Designing a helical minibinder against an Arcobacteraceae response regulator

The site on this Arcobacteraceae response regulator posed a problem of mixed chemistry. Its helices and a neighbouring loop set leucines, isoleucines and a phenylalanine among glutamates and lysines, so a binder had to cover nonpolar surface while accommodating charges of both signs.

Target sequence: MKVLIVDDESLALARLKRVLNDNNIFDVAEFSDPLEAIKEISKTKFDAAFLDISMPNFSGLELAELILNIEPKTFIVFQTAYEEYALDAFKKGGMGYLLKPVEDIELKKTLQKISLYKEEKVNSSKKF

Starting binder, 64 residues: SKLTEEEKEERRKDDREALARFKARMKELNEGNPGGMSEEKKQRLKKLVAKAIKALEEQLEALN

Folding the sequences together gives this model.
């Protein structure tokens, strides 16, 4: 599973990467600058993307729209410190939400959703 | 740490390649409707692609 993580706070990136690694997710591309993430999504497909919502220049909502245009099958997870942003993220195509700081149990629930989502996409294309 | 001239040139190459990919994407959006999206969604995506192009052009200029 290839995962993108983007957050302009370096400590938040390090925490999310650590929790992903603790859950056996090691193929992680991490960026603190959303423009560098945009360059990567232009050439690389991801199974999931964990995006902080509030970033300078390019919001996580804008990144999600660019990602989904290139690869509609990417599972988008928004991260926020504030519960009120979760509704807007849901309206913009978010499939999962995490409150910061990211806890292991909430990440495990999200990873289960990603696994089911990826299995449904494979079965759908094969069975019909 | 401080960027060497070699590191700057590698970043320029990456920015130019990304710029080319987004410019090609803008051309596709201008000439058609890939994915069958609504006109409103298409215009929003064109604005985002244009924003990415502008940011990459500014980053390339700053590397000079």
């Amino acid at each position: 599973m290839k995962v993108l993580i983007v957050d302009d706070e370096s400590l938040a990136l390090a925490r999310l990467k650590r929790v992903l690694n603790d859950n056996n997710i090691f193929d992680v591309a991490e960026f603190s600058d959303p423009l560098e993430a945009i360059k990567e999504i232009s050439k690389t497909k991801f199974d999931a993307a964990f995006l902080d919502i509030s970033m300078p220049n390019f919001s996580g909502l804008e990144l999600a729209e660019l990602i989904l245009n290139i690869e509609p099958k990417t599972f988008i997870v928004f991260q926020t410190a504030y519960e009120e942003y979760a509704l807007d993220a849901f309206k913009k195509g978010g499939m999962g939400y995490l409150l910061k700081p990211v806890e292991d149990i909430e990440l495990k629930k999200t990873l289960q959703k990603i696994s089911l989502y990826k299995e449904e996409k494979v079965n759908s294309s094969k069975k019909f | 740490s401080k960027l060497t001239e070699e590191e700057k040139e590698e970043r320029r190459k990456d920015d130019r390649e990304a710029l080319a990919r987004f410019k090609a994407r803008m051309k596709e959006l201008n000439e058609g409707n890939p994915g069958g999206m609504s006109e409103e969604k298409k215009q929003r995506l064109k604005k985002l692609v244009a924003k990415a192009i502008k940011a990459l052009e500014e980053q390339l200029e700053a590397l000079n």

All structures and outcomes described here were computed, and none was measured in an experiment.

The starting binder met the target with two helices. On the first, D15, A18, R21 and F22 lay along the target's I38, K39, S42 and K43, and R25 reached target N69. On the second, R44, L45 and L48 faced the target helix running from E62 to N69, while K51, A55, L56 and Q59 met the region around target L35 and F58. Every substitution was made in the binder, and each candidate was compared with its parent, the best design up to that point.

Candidate 1. D15->E + A55->V was predicted to destabilize the complex severely. On the first helix, E15 kept the salt bridge to target K39 and added packing against it, but still sat near the like charge of target E36. On the second, V55 touched target L35 without alanine's contact to target F58, and binder L56 came off L35. The lost nonpolar packing was the likelier cause, though this pair could not establish it.

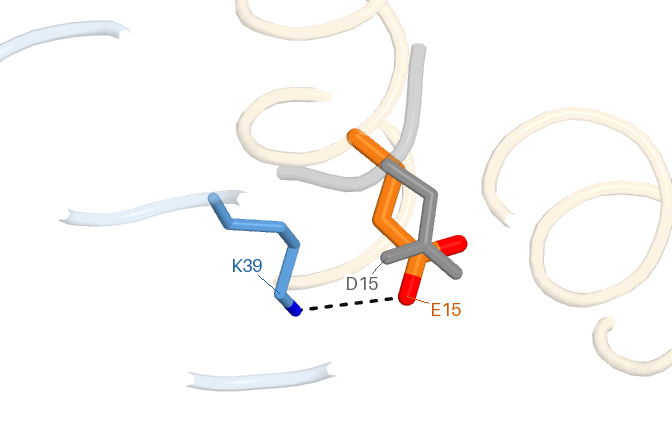
D15->E beside target K39, with the old side chain in gray, the new one in orange and target residues in blue. These views use one predicted model apiece and draw its polar contacts as dashes; the text counts only contacts that most of the models share.

Candidate 2. With R21->V + L56->E, the binder was far less likely to bind, by the model. V21 still touched target S42 but gave up arginine's hydrogen bond to it and its packing on target K43. E56 retained target K39 and lost target L35, for which a carboxylate is a poor partner. Binder A55 also left target F58. Either substitution could have done the damage.

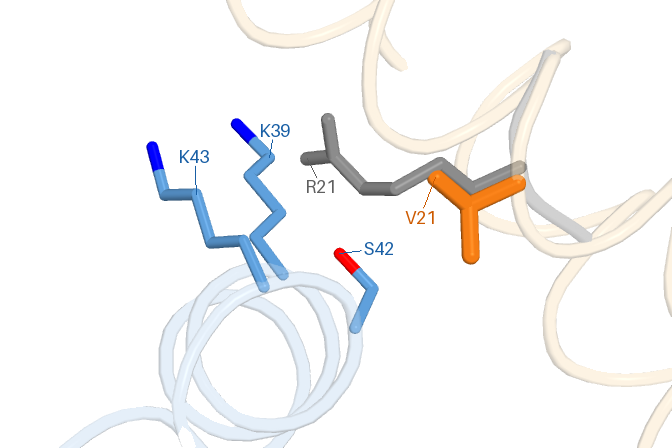
R21->V with target K39, S42 and K43.

Candidate 3. D15->Y made the modelled interface deteriorate. Tyrosine replaced the repulsion from target E36 with a hydrogen bond and lay against target K39, but could not keep the salt bridge. The second helix suffered too: A55 lost target F58, L56 lost K39, and Q59 lost its hydrogen bond to E36. The ring apparently cost more than it supplied.

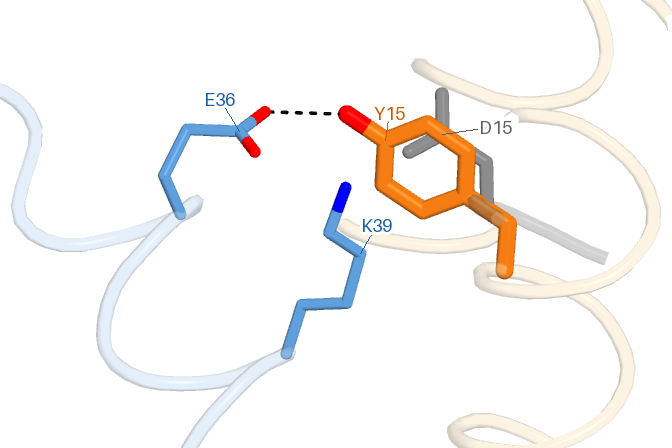
D15->Y with target E36 and K39.

Candidate 4. D15->E + Q59->V left the binder much less likely to bind, by the model, and no reliable placement on the target emerged. In the parent, Q59 had rested on target L35 and hydrogen-bonded to target E36, a bond that valine's side chain cannot make. Without a dependable structure, the loss could not be traced to either position.

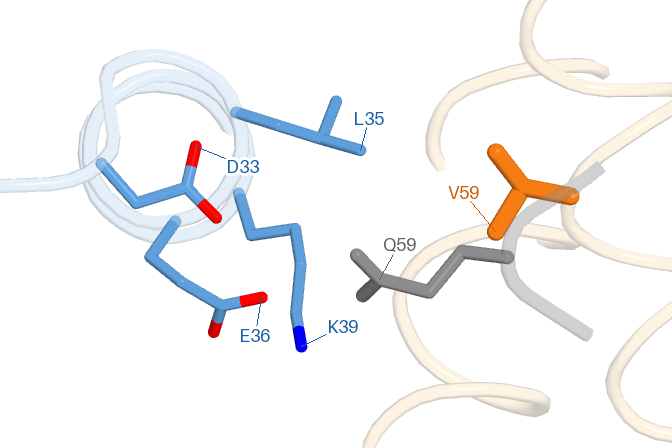
Q59->V, overlaid on the parent's pose, with target D33, L35, E36 and K39.

Candidate 5. F22->N + M37->R left the predicted stability about the same, and the parent was retained. F22 had packed against target I38 and S42, which the smaller, polar N22 only grazed. In the binder's loop, M37 had brushed target N69, whereas R37 found no lasting partner. Binder A55 also lost target F58. The contacts did not explain why so much lost packing was tolerated.

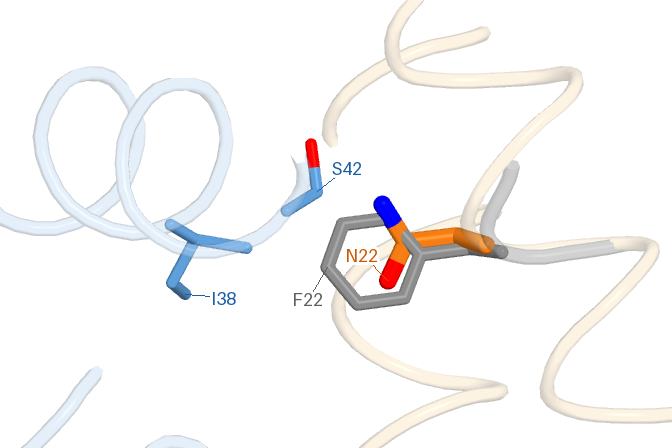
F22->N with target I38 and S42.

Candidate 6. M37->L made no appreciable difference to the modelled interface and was not kept. Leucine, like methionine, just brushed target N69, suggesting that this loop position contributed little.

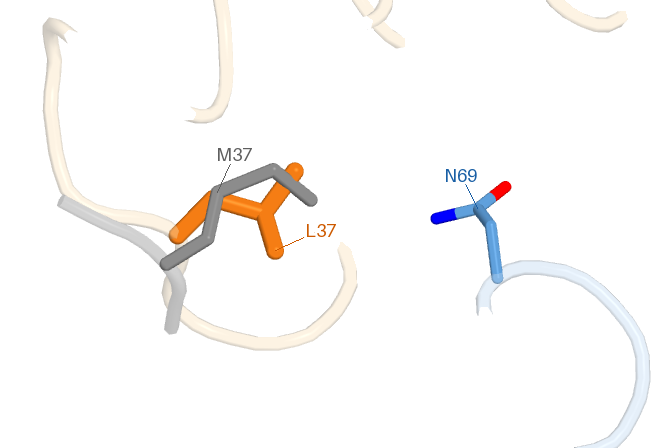
M37->L beside target N69.

Candidate 7. A18->K + F22->L was predicted to be strongly destabilizing, and the binder could not be placed with confidence. A18 had sat against target K39, so lysine there would have brought bulk and positive charge up to another lysine. Leucine also removed the ring that had covered target I38 and S42. Crowding and repulsion were plausible causes, but no trustworthy structure confirmed them.

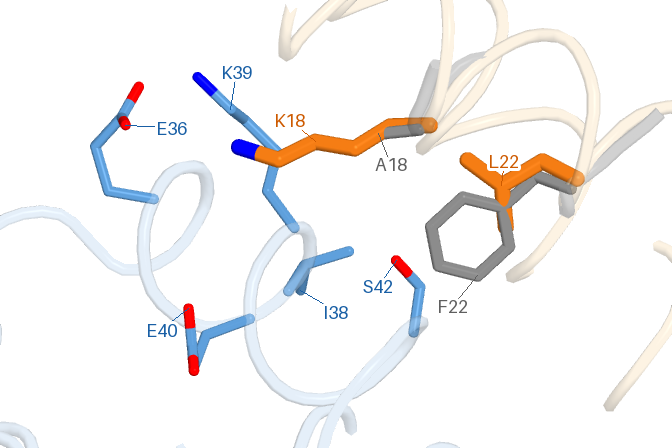
A18->K + F22->L, overlaid on the parent's pose, with target E36, I38, K39, E40 and S42.

Candidate 8. A55->V caused a steep deterioration in the modelled interface. As in candidate 1, valine kept target L35 but lost target F58, and binder L56 separated from L35. Binder Q59 also lost its hydrogen bond to target E36, and a new one from R25 to the backbone of target N69 did not compensate. The branched side chain probably kept this end of the helix from seating closely. This substitution alone was enough to account for the earlier pair's result.

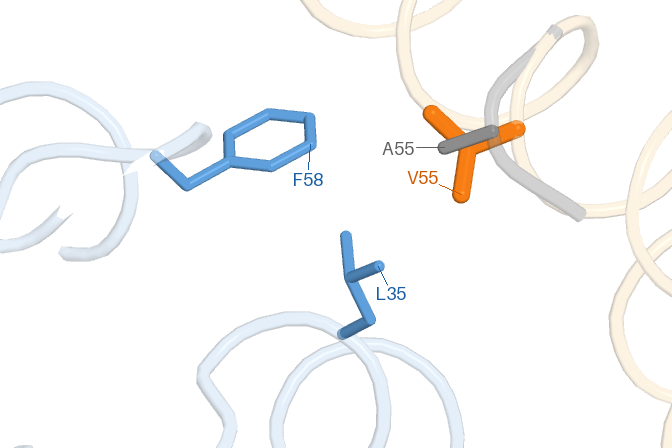
A55->V with target L35 and F58.

Candidate 9. R21->F was predicted to stabilize the complex, and this candidate became the parent. Phenylalanine gave up the hydrogen bond to target S42 and the contact with target K43, but stayed against S42 and reached target I70. The neighbouring binder F22 gained I70 as well. Covering this isoleucine, which V21 had not reached, seemed to be worth more than arginine's polar contact beside a lysine.

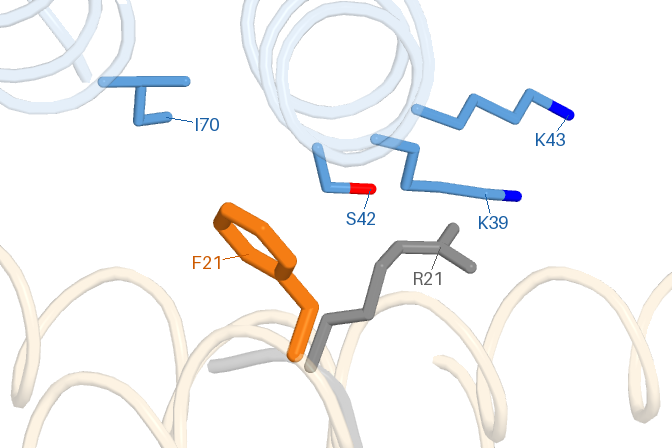
R21->F with target K39, S42, K43 and I70.

Candidate 10. After F21->L + A55->Y, the design was far less likely to bind, by the model. L21 preserved the contacts with target S42 and I70. Y55 touched target L35 and hydrogen-bonded to target E36 but lost target F58, which binder L48 picked up. Binder L56 and Q59 both came away from L35. The disturbance pointed to bulk at position 55, although leucine's share was not isolated.

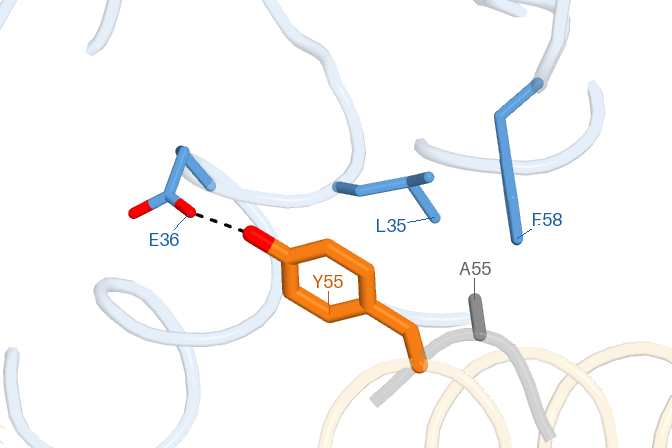
A55->Y with target L35, E36 and F58.

Candidate 11. F22->R + R25->A brought a large predicted destabilization, with no credible binding arrangement. The pair put a charge where the F22 ring had met target I38, S42 and I70, and removed the side chain that had hydrogen-bonded to target N69. Arginine is awkward to bury against isoleucines, but the two effects could not be separated.

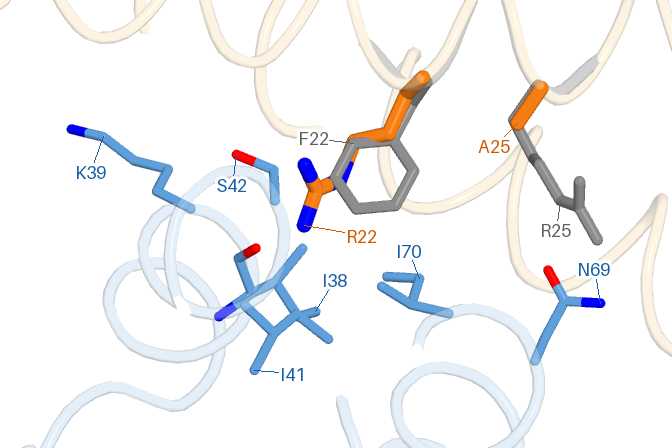
F22->R + R25->A, overlaid on the parent's pose, with target I38, K39, I41, S42, N69 and I70.

Candidate 12. The modelled interface deteriorated badly with F22->L + L48->N. L22 lost target S42 and I70 and only skimmed target I38. N48 stayed against target E62 and L66 and hydrogen-bonded to target E65, but this set a polar amide against a leucine. Binder L45 gained L66 and A52 gained target I38 and F58, while Q59 left target L35. The new contacts apparently could not make up for the reduced nonpolar bulk at 22 and 48.

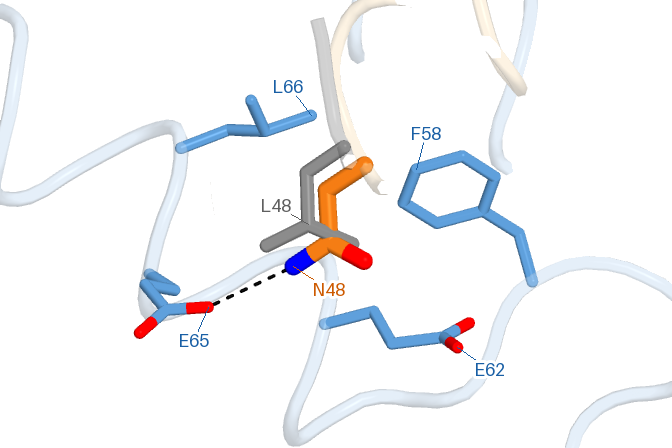
L48->N with target F58, E62, E65 and L66.

Candidate 13. L45->I + L48->M was predicted to destabilize the complex. On the second helix, I45 added target E65 to leucine's contact with target N69, while M48 kept target E62 and L66 but lost E65. So small a reshuffle did not explain the result. Isoleucine's weaker preference for helices or methionine's flexibility may have contributed.

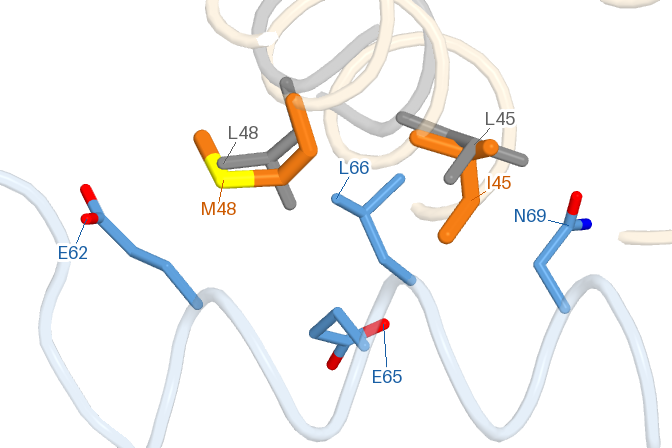
L45->I + L48->M with target E62, E65, L66 and N69.

Candidate 14. E28->A left the design about as likely to bind as its parent, by the model, and was not adopted. Neither side chain at this first-helix position held a consistent contact with the target, so there was little at the interface to gain or lose.

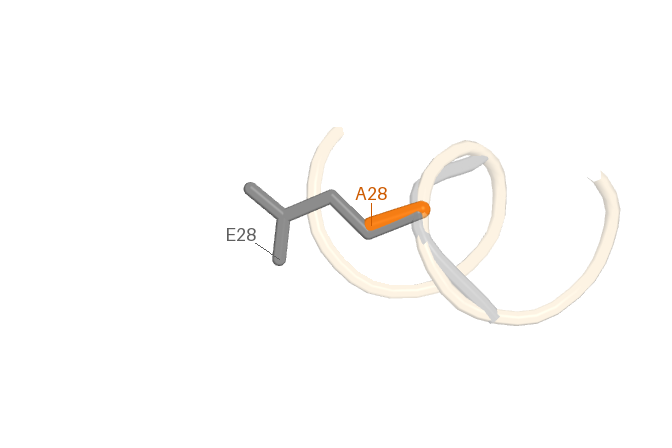
E28->A, with no target residue near enough to be drawn.

Candidate 15. F21->W + A55->K made the binder less likely to bind, by the model. W21 kept target S42 and I70, but binder F22 lost both, perhaps displaced by the larger ring. K55 lay against target L35 and N57 and hydrogen-bonded to N57, yet lost target F58, as valine and tyrosine had. With both helices disturbed, neither substitution could be singled out.

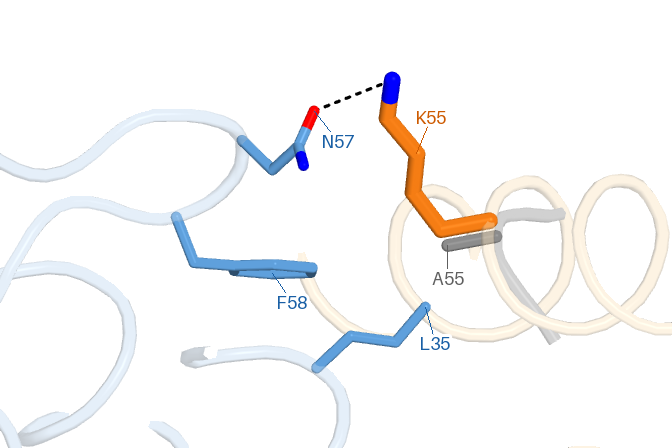
A55->K with target L35, N57 and F58.

Candidate 16. R44->Q had essentially no effect on the predicted stability, so the parent stood. R44, on the second helix, had packed against target E65 and formed a salt bridge with it, while lying near the positive target K92. Glutamine hardly reached E65, and binder L48 gained target F58. The lost attraction may have been offset by the relieved repulsion.

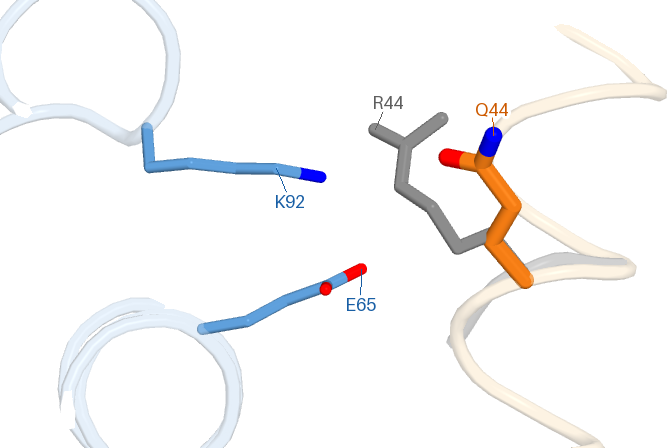
R44->Q with target E65 and K92.

Candidate 17. With L29->F the modelled interface was much as before, and the substitution was not carried forward. Leucine at this first-helix position had no persistent target partner, and phenylalanine only grazed target N69. Binder L45 gained target E65 while F22 lost target I70, which looked like an even trade.

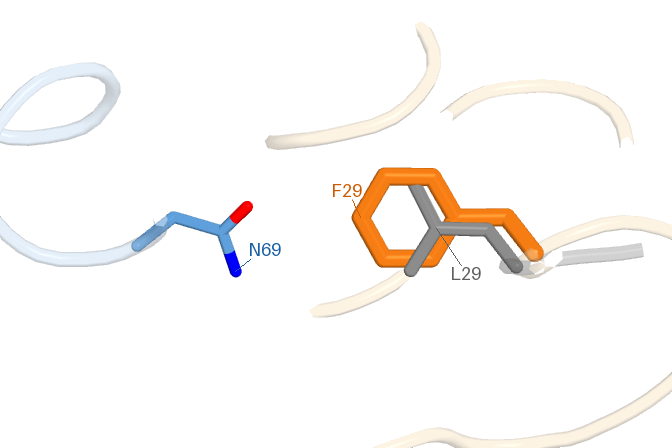
L29->F beside target N69.

Candidate 18. L45->M + A52->I improved the modelled interface, and the candidate became the new parent, with F21 retained. L45 had packed only on target N69, whereas M45 also lay along target E65 and L66. A52 had scarcely reached target I38 and F58, whereas I52 packed against both and against L66. Binder F22 shifted from target I70 to L66, L48 traded E65 for F58, and Q59 left target L35. The larger side chains appeared to fill spare room around L66, though neither was tested alone.

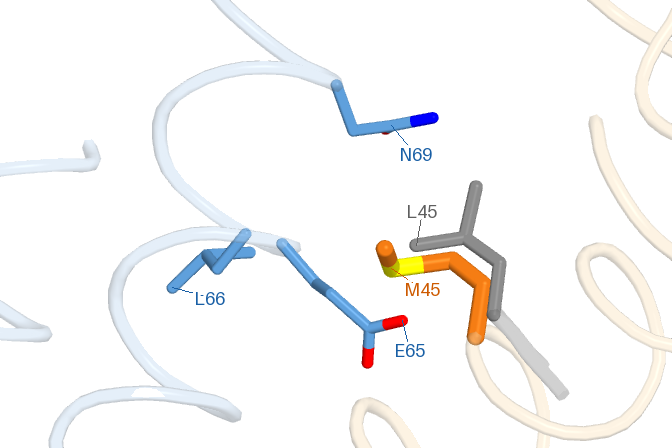
L45->M with target E65, L66 and N69.

Candidate 19. F22->R + R25->N was predicted to destabilize the complex greatly, and the binder shifted on the target. R22 made only glancing contact with target I38, S42 and L66, where phenylalanine had packed. N25 lost what had become a faint contact with target N69, and binder F21 came off target I70. As in candidate 11, a charge facing nonpolar residues was the likely problem, but position 25 had again changed with it.

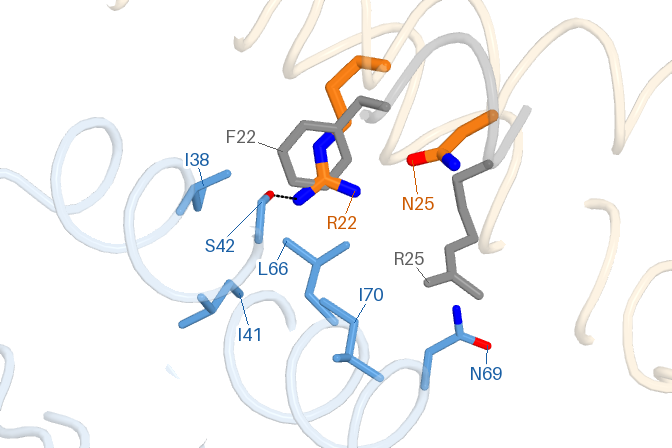
F22->R + R25->N with target I38, I41, S42, L66, N69 and I70.

The best design overall was candidate 18, carrying R21->F + L45->M + A52->I. It was more likely to bind than the starting design, by the model, and its interface was predicted with confidence.

Final binder: SKLTEEEKEERRKDDREALAFFKARMKELNEGNPGGMSEEKKQRMKKLVAKIIKALEEQLEALN

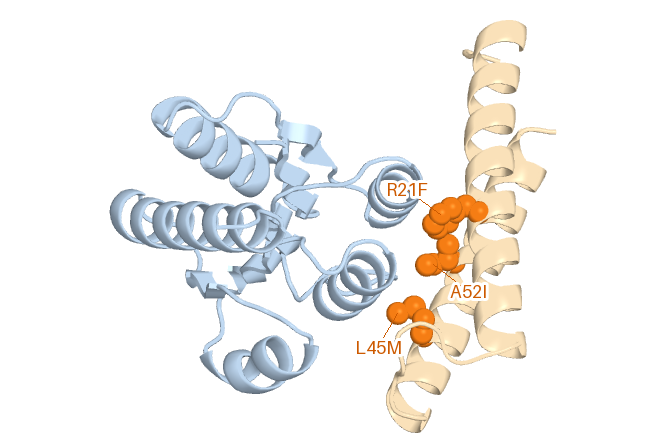
The whole final complex, with the target in pale blue, the binder in pale orange and the side chains that differ from the start as orange spheres.

The predictions favored a continuous nonpolar face over target I38, F58, L66 and I70. Binder F21 covered I70, and F22 with M45, L48 and I52 surrounded L66. The gain from F21 was isolated, while M45 and I52 were supported only as a pair. Phenylalanine remained the safest choice at 22: every candidate with leucine or arginine there was predicted to be much worse, although each carried a second substitution and one with asparagine was tolerated.

Near target L35 and F58, the predictions favored a small residue at binder 55, with L56 packed beside it. They also supported leaving A18 small against target K39, on less direct evidence. Around this core, the final model paired binder D14 with target K39 and K43, D15 with K39, K51 with E62 and the backbone of N57, and Q59 with E36. Binder R44 could give up its salt bridge, and the substitutions tried at 28, 29 and 37 changed little.

The predictions argued against extra bulk at 55 and tyrosine at 15 and, from paired substitutions only, against charge at 18, 22 or 56 and a polar side chain at 48. New hydrogen bonds repeatedly failed to compensate when they came with a loss of nonpolar packing.